Interviewer: The target is the CENP-V/GFA domain-containing protein from Simiduia.

Target sequence: MHKSEERTLNRKAECCCGQLSVEVYGEPYLHSICHCSDCKKRTGSAFGISSYFKKDAVIAQSGKTDQYSFYHKEKNHEQIRHFCSSCGTTLYWYVSSFPDLVGIAGGCFIEDSLGEPTYSISHGGKLPWVRISEDIETNA

Starting minibinder: GQGRSEKIIEFIKKNIDDASDEELKEYFRMLMKAKDDAKKAGDDEMFARLLHVFRKVMLKLIDQ

Predicted structure:
């Protein structure tokens, strides 16, 4: 049978300890790997995965956050990161250049429910041992 | 209408490579509205076209 039953589009992302979570409906507007230094420092890893949704796609949100705000002078925008007050995971953030959107840490979606990123950006910061799948657009 | 969305896509595609950050923020706002309008009209093809250009604008705004 080729047709499967229609799948739910509800997806949940959570922090390491589980007390901070966000649930969204539908597909992200942007789902990308970012190799910039800010994303590497945010994650303590080789890159970050940024998934942007309309704010009104958020159907549930719970837990306590602390905030980290910074201003990016070259891009003339502010970013406000929400991280778990208990375990420190930065789960979601808002960027002033993207009113009406929320950024969610793509690696925090349970059961890989978002799937493969569509883009990989900021390759000036990409570590040379990181290899990106051919299916992912790289010149954004 | 759809003619407006077509003009928006064409204008932004023509200008995006040379756009300042302030111009990119304006393109973001224009495309958000156009995508919302296409979604309300049930025009999935136009929504997908607008989303494609929208992603290019987003990427230019966040790429370091």
């Amino acid at each position: 049978m080729h047709k499967s039953e229609e799948r739910t589009l509800n997806r949940k992302a959570e922090c390491c300890c589980g007390q901070l979570s966000v649930e969204v409906y539908g597909e992200p507007y942007l789902h990308s790997i970012c190799h910039c230094s800010d994303c590497k420092k945010r994650t303590g890893s080789a890159f970050g995965i940024s998934s942007y949704f309309k704010k009104d796609a958020v159907i549930a949100q719970s837990g306590k956050t602390d905030q980290y705000s910074f201003y990016h002078k070259e891009k003339n925008h502010e970013q406000i990161r929400h991280f778990c007050s208990s375990c420190g995971t930065t789960l979601y953030w808002y960027v002033s250049s993207f009113p009406d959107l929320v950024g969610i840490a793509g690696g925090c979606f349970i059961e890989d429910s978002l799937g493969e990123p569509t883009y990989s950006i900021s390759h000036g910061g990409k570590l040379p041992w990181v290899r990106i799948s051919e299916d992912i657009e790289t010149n954004a | 209408g759809q003619g407006r969305s077509e003009k928006i896509i064409e204008f932004i595609k023509k200008n995006i490579d040379d756009a300042s950050d302030e111009e990119l923020k304006e393109y973001f706002r224009m495309l958000m509205k156009a995508k919302d309008d296409a979604k309300k009209a049930g025009d999935d093809e136009m929504f997908a076209r607008l989303l494609h250009v929208f992603r290019k604008v987003m990427l230019k705004l966040i790429d370091q």

Designer: All structures and binding effects here are predictions from assessing computer-built interfaces, not measurements.

Interviewer: What happens with K to N at position 25, in the binder's second helix?

Designer: The modelled interface deteriorates, so the starting design remains the incumbent. K25 only grazes the target's N76 and S97, and the shorter asparagine grazes just S97. The binder's F28 also loses its packing against the target's P99, which may matter more than those faint contacts.

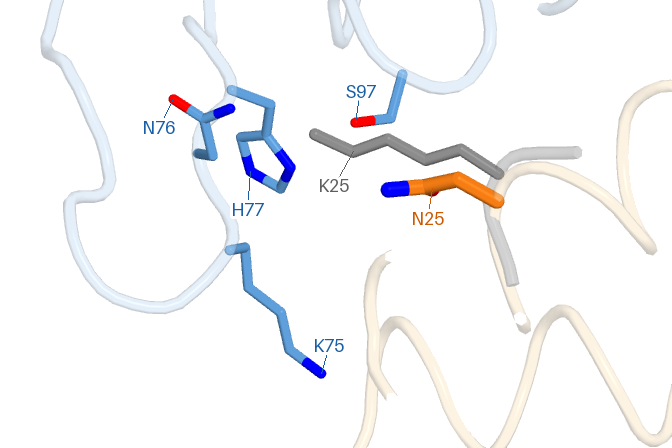
K to N at position 25, with the old side chain gray, the new one orange and target residues K75, N76, H77 and S97 blue. Dashes in these pictures mark polar contacts in a single prediction; some don't hold up in repeat predictions, and the text doesn't count them.

Interviewer: How about E to D at position 22 with M to W at position 58?

Designer: The modelled interface deteriorates sharply, and the variant has no reliable docked arrangement. In the incumbent, E22 merely brushes the target's N76, while M58, in the third helix, nestles among the target's L30, Y52, F98 and L101. Tryptophan may be too bulky there, though the swaps aren't tested separately.

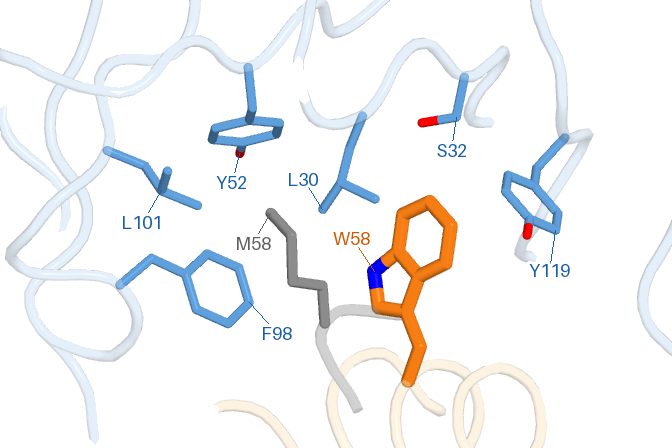
M to W at position 58, with target residues L30, Y52, F98 and L101.

Interviewer: And R to T at position 55?

Designer: That brings a large deterioration in the modelled interface. R55, in the third helix, packs against the target's Y29 and Y119 and hydrogen-bonds to the Y29 backbone. Threonine keeps only the Y119 contact, and the binder's L51 loses Y29 too. A short, branched side chain probably cannot reach that backbone.

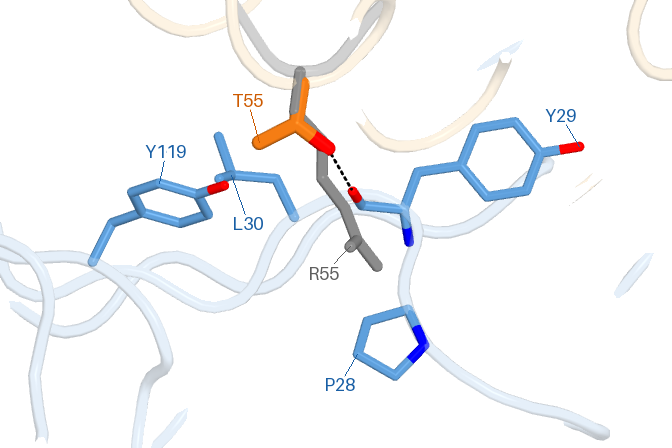
R to T at position 55, with target residues Y29, L30 and Y119.

Interviewer: What about K to T at position 56 plus L to V at position 61?

Designer: The modelled interface deteriorates. Threonine gives up the salt bridge from K56 to the target's E137. Valine still packs on the target's F98 and adds a backbone hydrogen bond to its K75, but the binder's F28 and L59 shed some packing. The missing charge pair is a plausible cause, though not an isolated one.

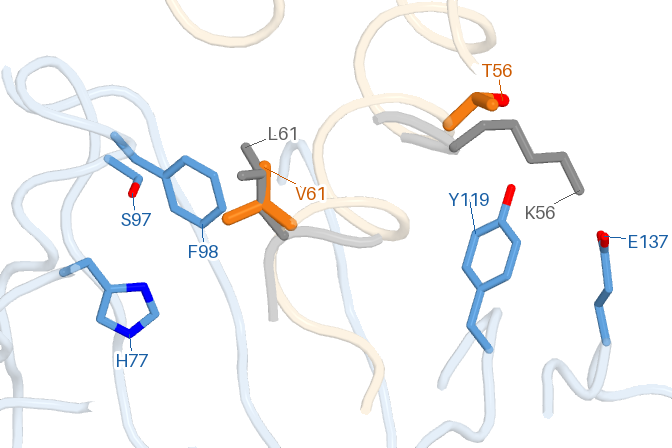
L to V at position 61 and K to T at position 56, with target residues F98 and E137.

Interviewer: Take F to Y at position 28, I to L at position 62 and Q to N at position 64 together.

Designer: With these the modelled interface improves, and the variant becomes the incumbent. Y28 keeps the packing on the target's F98 and P99, gives up L101, and hydrogen-bonds to the backbone and side chain of D100. Its hydroxyl plausibly suits a spot where a greasy patch meets a polar loop. L62 retains the target's F98 and I121 and adds Y52, while terminal N64 just brushes the target's K75. No single swap can take the credit.

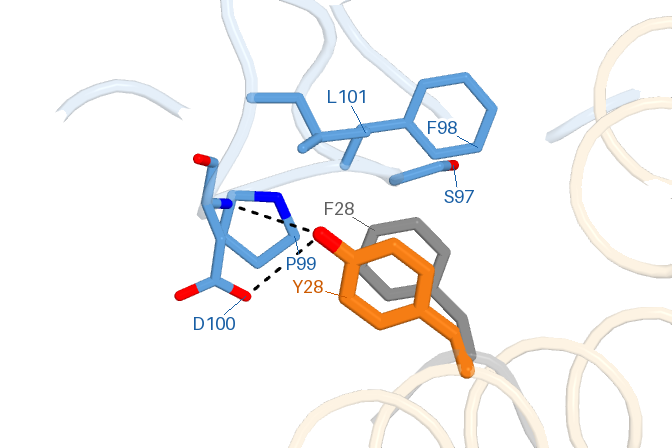
F to Y at position 28, with target residues F98, P99, D100 and L101.

Interviewer: What does R to Q at position 55 do?

Designer: It improves the modelled interface, and Q55 is carried forward. In the incumbent, arginine packs on the target's Y29 and hydrogen-bonds to the backbone at P28 and Y29. Glutamine keeps the Y29 backbone bond, packs on L30 and Y119, and hydrogen-bonds to Y119. So positive charge seems unnecessary, and an amide of this length appears to link the two target strands well.

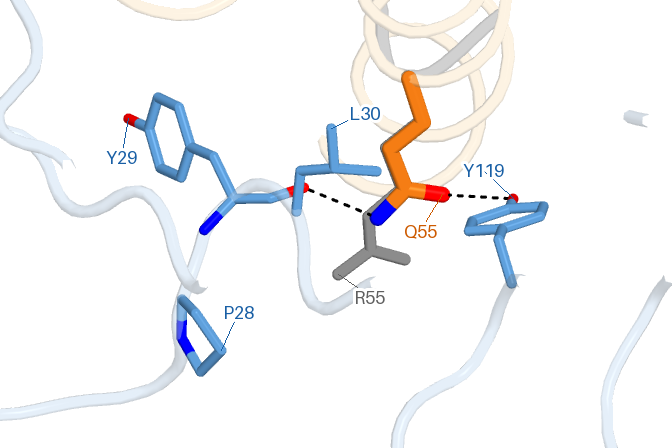
R to Q at position 55, with target residues P28, Y29, L30 and Y119.

Interviewer: Suppose we pair K to T at position 35 with L to V at position 61.

Designer: The modelled interface improves, and both swaps join the incumbent. The contacts don't explain why. T35 only grazes the target's Y29, which lysine packs against, V61 touches the target's F98 as leucine does, and the binder's M32 and F54 lose some packing. Since V61 appears here too, the earlier setback more likely comes from losing K56, although the background differs.

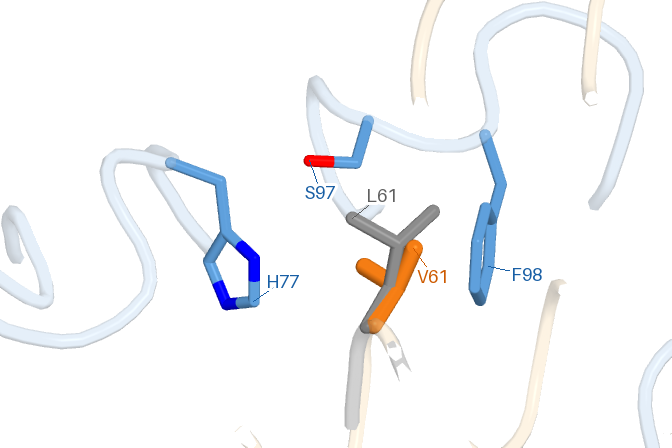
L to V at position 61, with target residues H77, S97 and F98.

Interviewer: And D to Q at position 63, near the end of the third helix?

Designer: The modelled interface holds about level, so D63 stays. Aspartate packs on the target's I121 and S122 and hydrogen-bonds to the S122 backbone and side chain. Glutamine keeps I121 and the S122 backbone bond, and reaches the backbone of A140. It looks like an even trade.

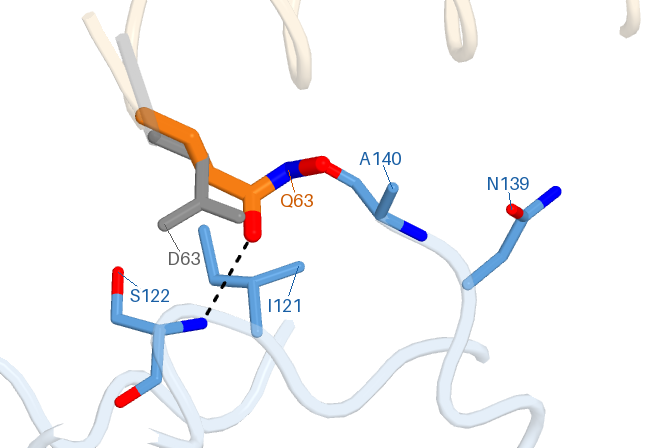
D to Q at position 63, with target residues I121, S122 and A140.

Interviewer: What about D to N at position 63?

Designer: There is no appreciable change in the modelled interface, and the incumbent stands. Asparagine loses the packing but hydrogen-bonds to the target's S122 and the A140 backbone. The negative charge appears dispensable.

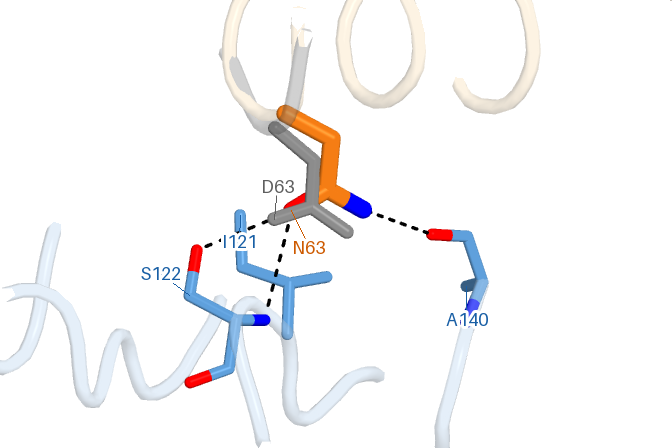
D to N at position 63, with target residues I121, S122 and A140.

Interviewer: How does Y to T at position 28 fare alongside F to Y at position 54?

Designer: The modelled interface deteriorates. T28 touches the target's F98 and hydrogen-bonds to the S97 backbone, but loses P99 and D100. Y54 packs on the target's Y29 just as phenylalanine does. New contacts from the binder's E22, K25 and M32 don't compensate. I suspect the loss of the ring at 28, though either swap could contribute.

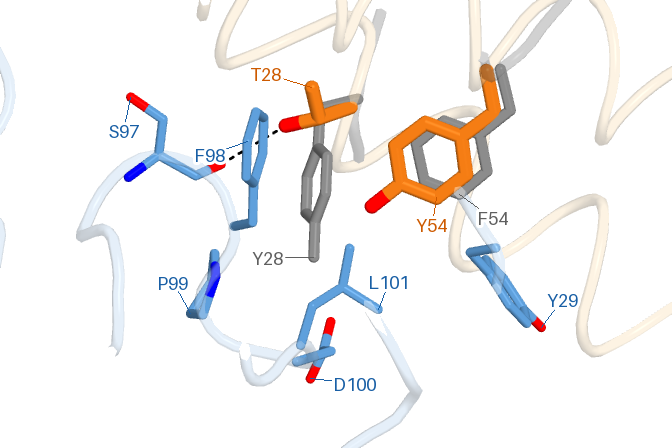
Y to T at position 28 and F to Y at position 54, with target residues Y29, S97, F98, P99 and D100.

Interviewer: What comes of D to H at position 63?

Designer: The modelled interface is essentially unchanged, and D63 is kept. Histidine only skims the target's S122, without aspartate's hydrogen bonds or its packing on I121. That suggests those contacts add little, as can happen at a helix end where water competes for polar groups.

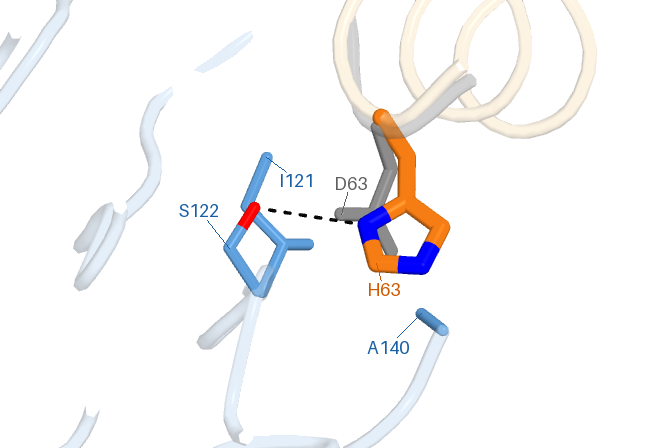
D to H at position 63, with target residues I121, S122 and A140.

Interviewer: Consider F to Q at position 47 with Q to D at position 55.

Designer: Here the modelled interface deteriorates greatly. F47, in the incumbent's third helix, packs on the target's Y29, whereas glutamine finds no stable contact. D55 keeps the target's L30 and Y119 but loses the Y29 backbone bond, as threonine does. Both swaps retreat from Y29, which may explain the size of the drop.

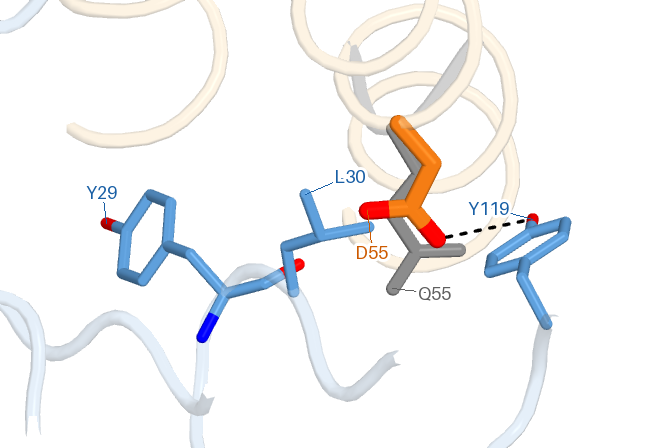
Q to D at position 55, with target residues Y29, L30 and Y119.

Interviewer: And Y to W at position 28 with D to I at position 63?

Designer: The pair makes the modelled interface deteriorate. W28 packs on the target's F98, P99 and L101 and still hydrogen-bonds to D100, though not to its backbone. I63 keeps only the packing on the target's I121. Meanwhile the binder's M32 loses the target's L101, and M58 exchanges the target's Y52 for Y29. The larger ring may displace its neighbours, but a hydrophobic residue at 63 could also cost something.

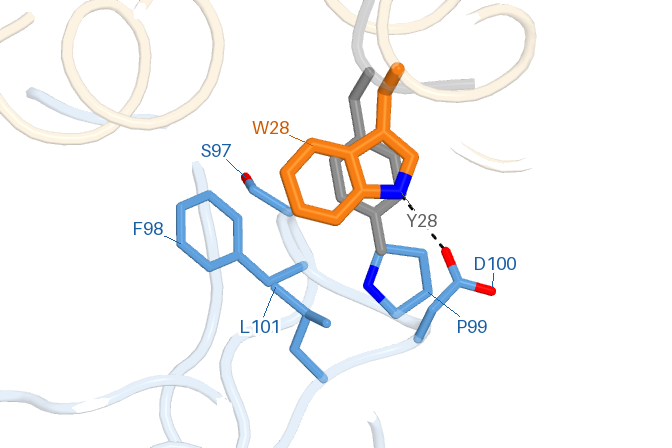
Y to W at position 28, with target residues F98, P99, D100 and L101.

Interviewer: What about Y to F at position 28 plus M to K at position 58?

Designer: The modelled interface deteriorates severely, and the binder shifts on the target. F28 packs on the target's L30, F98 and L101, without bonding to D100. K58 leaves the target's Y52, F98 and L101, keeping L30 and turning to Y119 and the Y29 backbone. Burying a charge is costly, and the starting design accommodates F28, so lysine is the likelier cause.

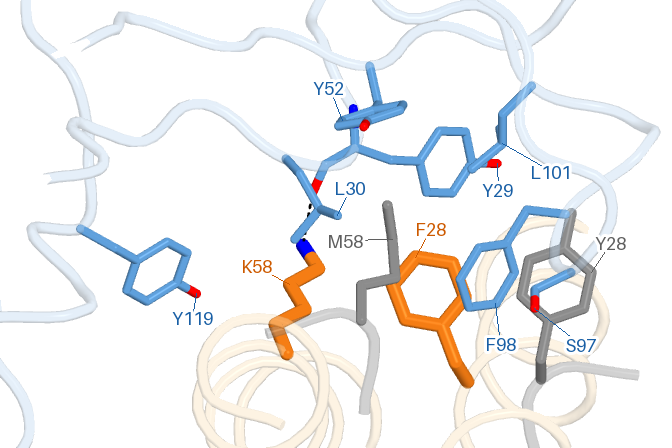
Y to F at position 28 and M to K at position 58, with target residues Y29, L30, Y52, F98, L101 and Y119.

Interviewer: Take Y to E at position 28 and F to W at position 47.

Designer: The result is a deterioration of the modelled interface. E28 keeps only the target's F98, losing P99 and D100, and an acid is a poor chemical partner for aspartate. W47 hardly reaches the target's Y29, despite being larger than phenylalanine. Either loss could be responsible.

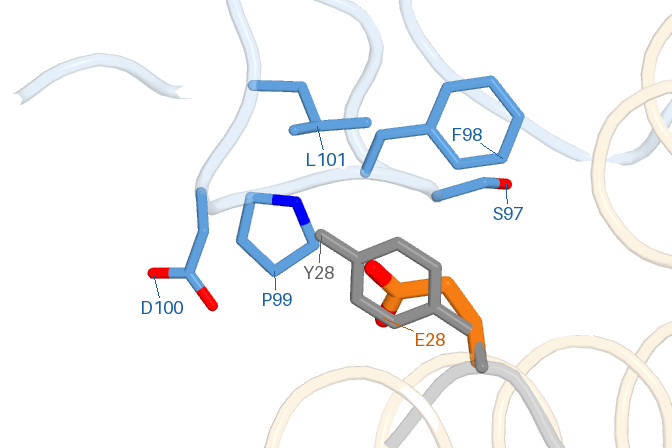
Y to E at position 28, with target residues F98, P99 and D100.

Interviewer: How about M to L at position 58?

Designer: The modelled interface stays much the same, so M58 remains. Leucine loses the target's Y52 but still packs on L30, F98 and L101. Set beside the tryptophan and lysine variants, this suggests the pocket suits a medium-sized hydrophobic side chain.

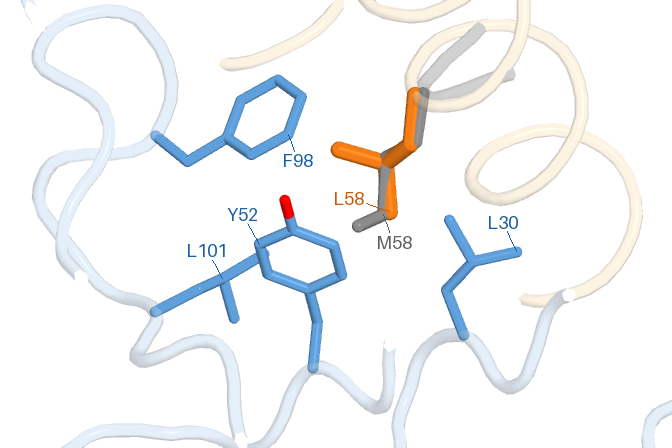
M to L at position 58, with target residues L30, Y52, F98 and L101.

Interviewer: What of K to V at position 25, M to R at position 32 and L to F at position 59?

Designer: Together they cause a steep deterioration in the modelled interface. V25 loses a faint touch on the target's N76. M32, in the second helix, packs on the target's K54, D100 and L101. Arginine there forms a salt bridge with D100 and touches Y29, but leaves L101 and puts positive charge beside K54. The binder's Y28 also loses its bond to the D100 backbone. F59 contacts the target's L30, Y119 and I121, as leucine does. Repulsion and crowding are both possible, and this variant can't separate them.

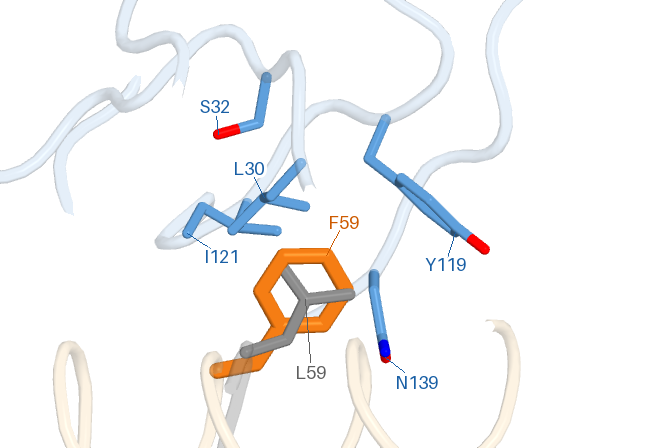
L to F at position 59, with target residues L30, Y119 and I121.

Interviewer: And Y to M at position 28 with L to F at position 62?

Designer: The modelled interface deteriorates by a wide margin. M28 holds the target's F98 but loses P99 and D100. F62 keeps the target's Y52 and F98 and adds I121, yet loses leucine's backbone hydrogen bond to K75. The binder's D63 also loses the target's I121 and the S122 backbone. The bigger ring may push the helix end away, compounding the loss of tyrosine.

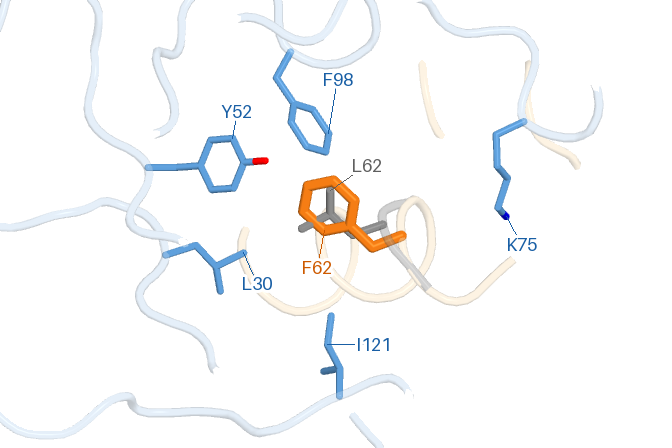
L to F at position 62, with target residues Y52, K75, F98 and I121.

Interviewer: Which design is best overall?

Designer: The incumbent, which differs from the start by Y28, T35, Q55, V61, L62 and N64. Its modelled interface is greatly improved and is predicted with confidence.

Final sequence: GQGRSEKIIEFIKKNIDDASDEELKEYYRMLMKATDDAKKAGDDEMFARLLHVFQKVMLKVLDN

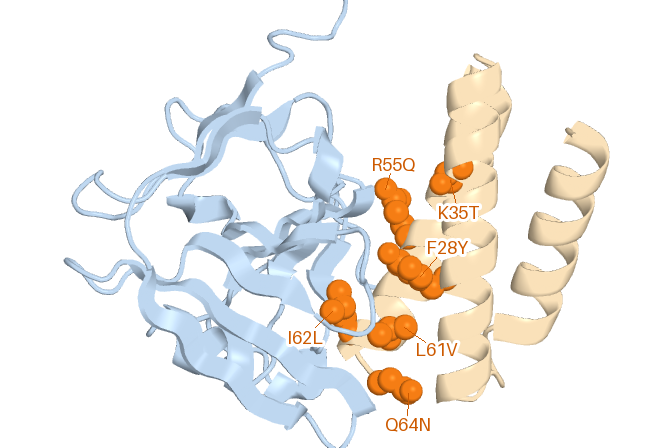
The whole final complex, with the target pale blue, the binder pale orange and the side chains that differ from the start as orange spheres.

Interviewer: So what does this target want from a binder?

Designer: The predictions favor moderately sized hydrophobic side chains over the target's L30, Y52, F98, L101 and I121. That means methionine or leucine at binder position 58, with M32, L59, V61 and L62 around it. The binder's F47, L51 and F54 cover the target's Y29.

At the edges, they favor well-placed polar groups. Glutamine at 55 links the target's Y29 backbone to Y119, and tyrosine at 28 rests on the target's F98 and P99 while bonding to D100. The binder's D36 and K56 pair with the target's K54 and E137, respectively. Position 63 tolerates several polar residues.

They disfavor a short side chain at 55 and asparagine at 25. With less certainty, because these swaps come in combinations, they also disfavor replacing Y28, F47 or K56, putting positive charge at 32 or 58, and fitting large rings at 58, 59 or 62.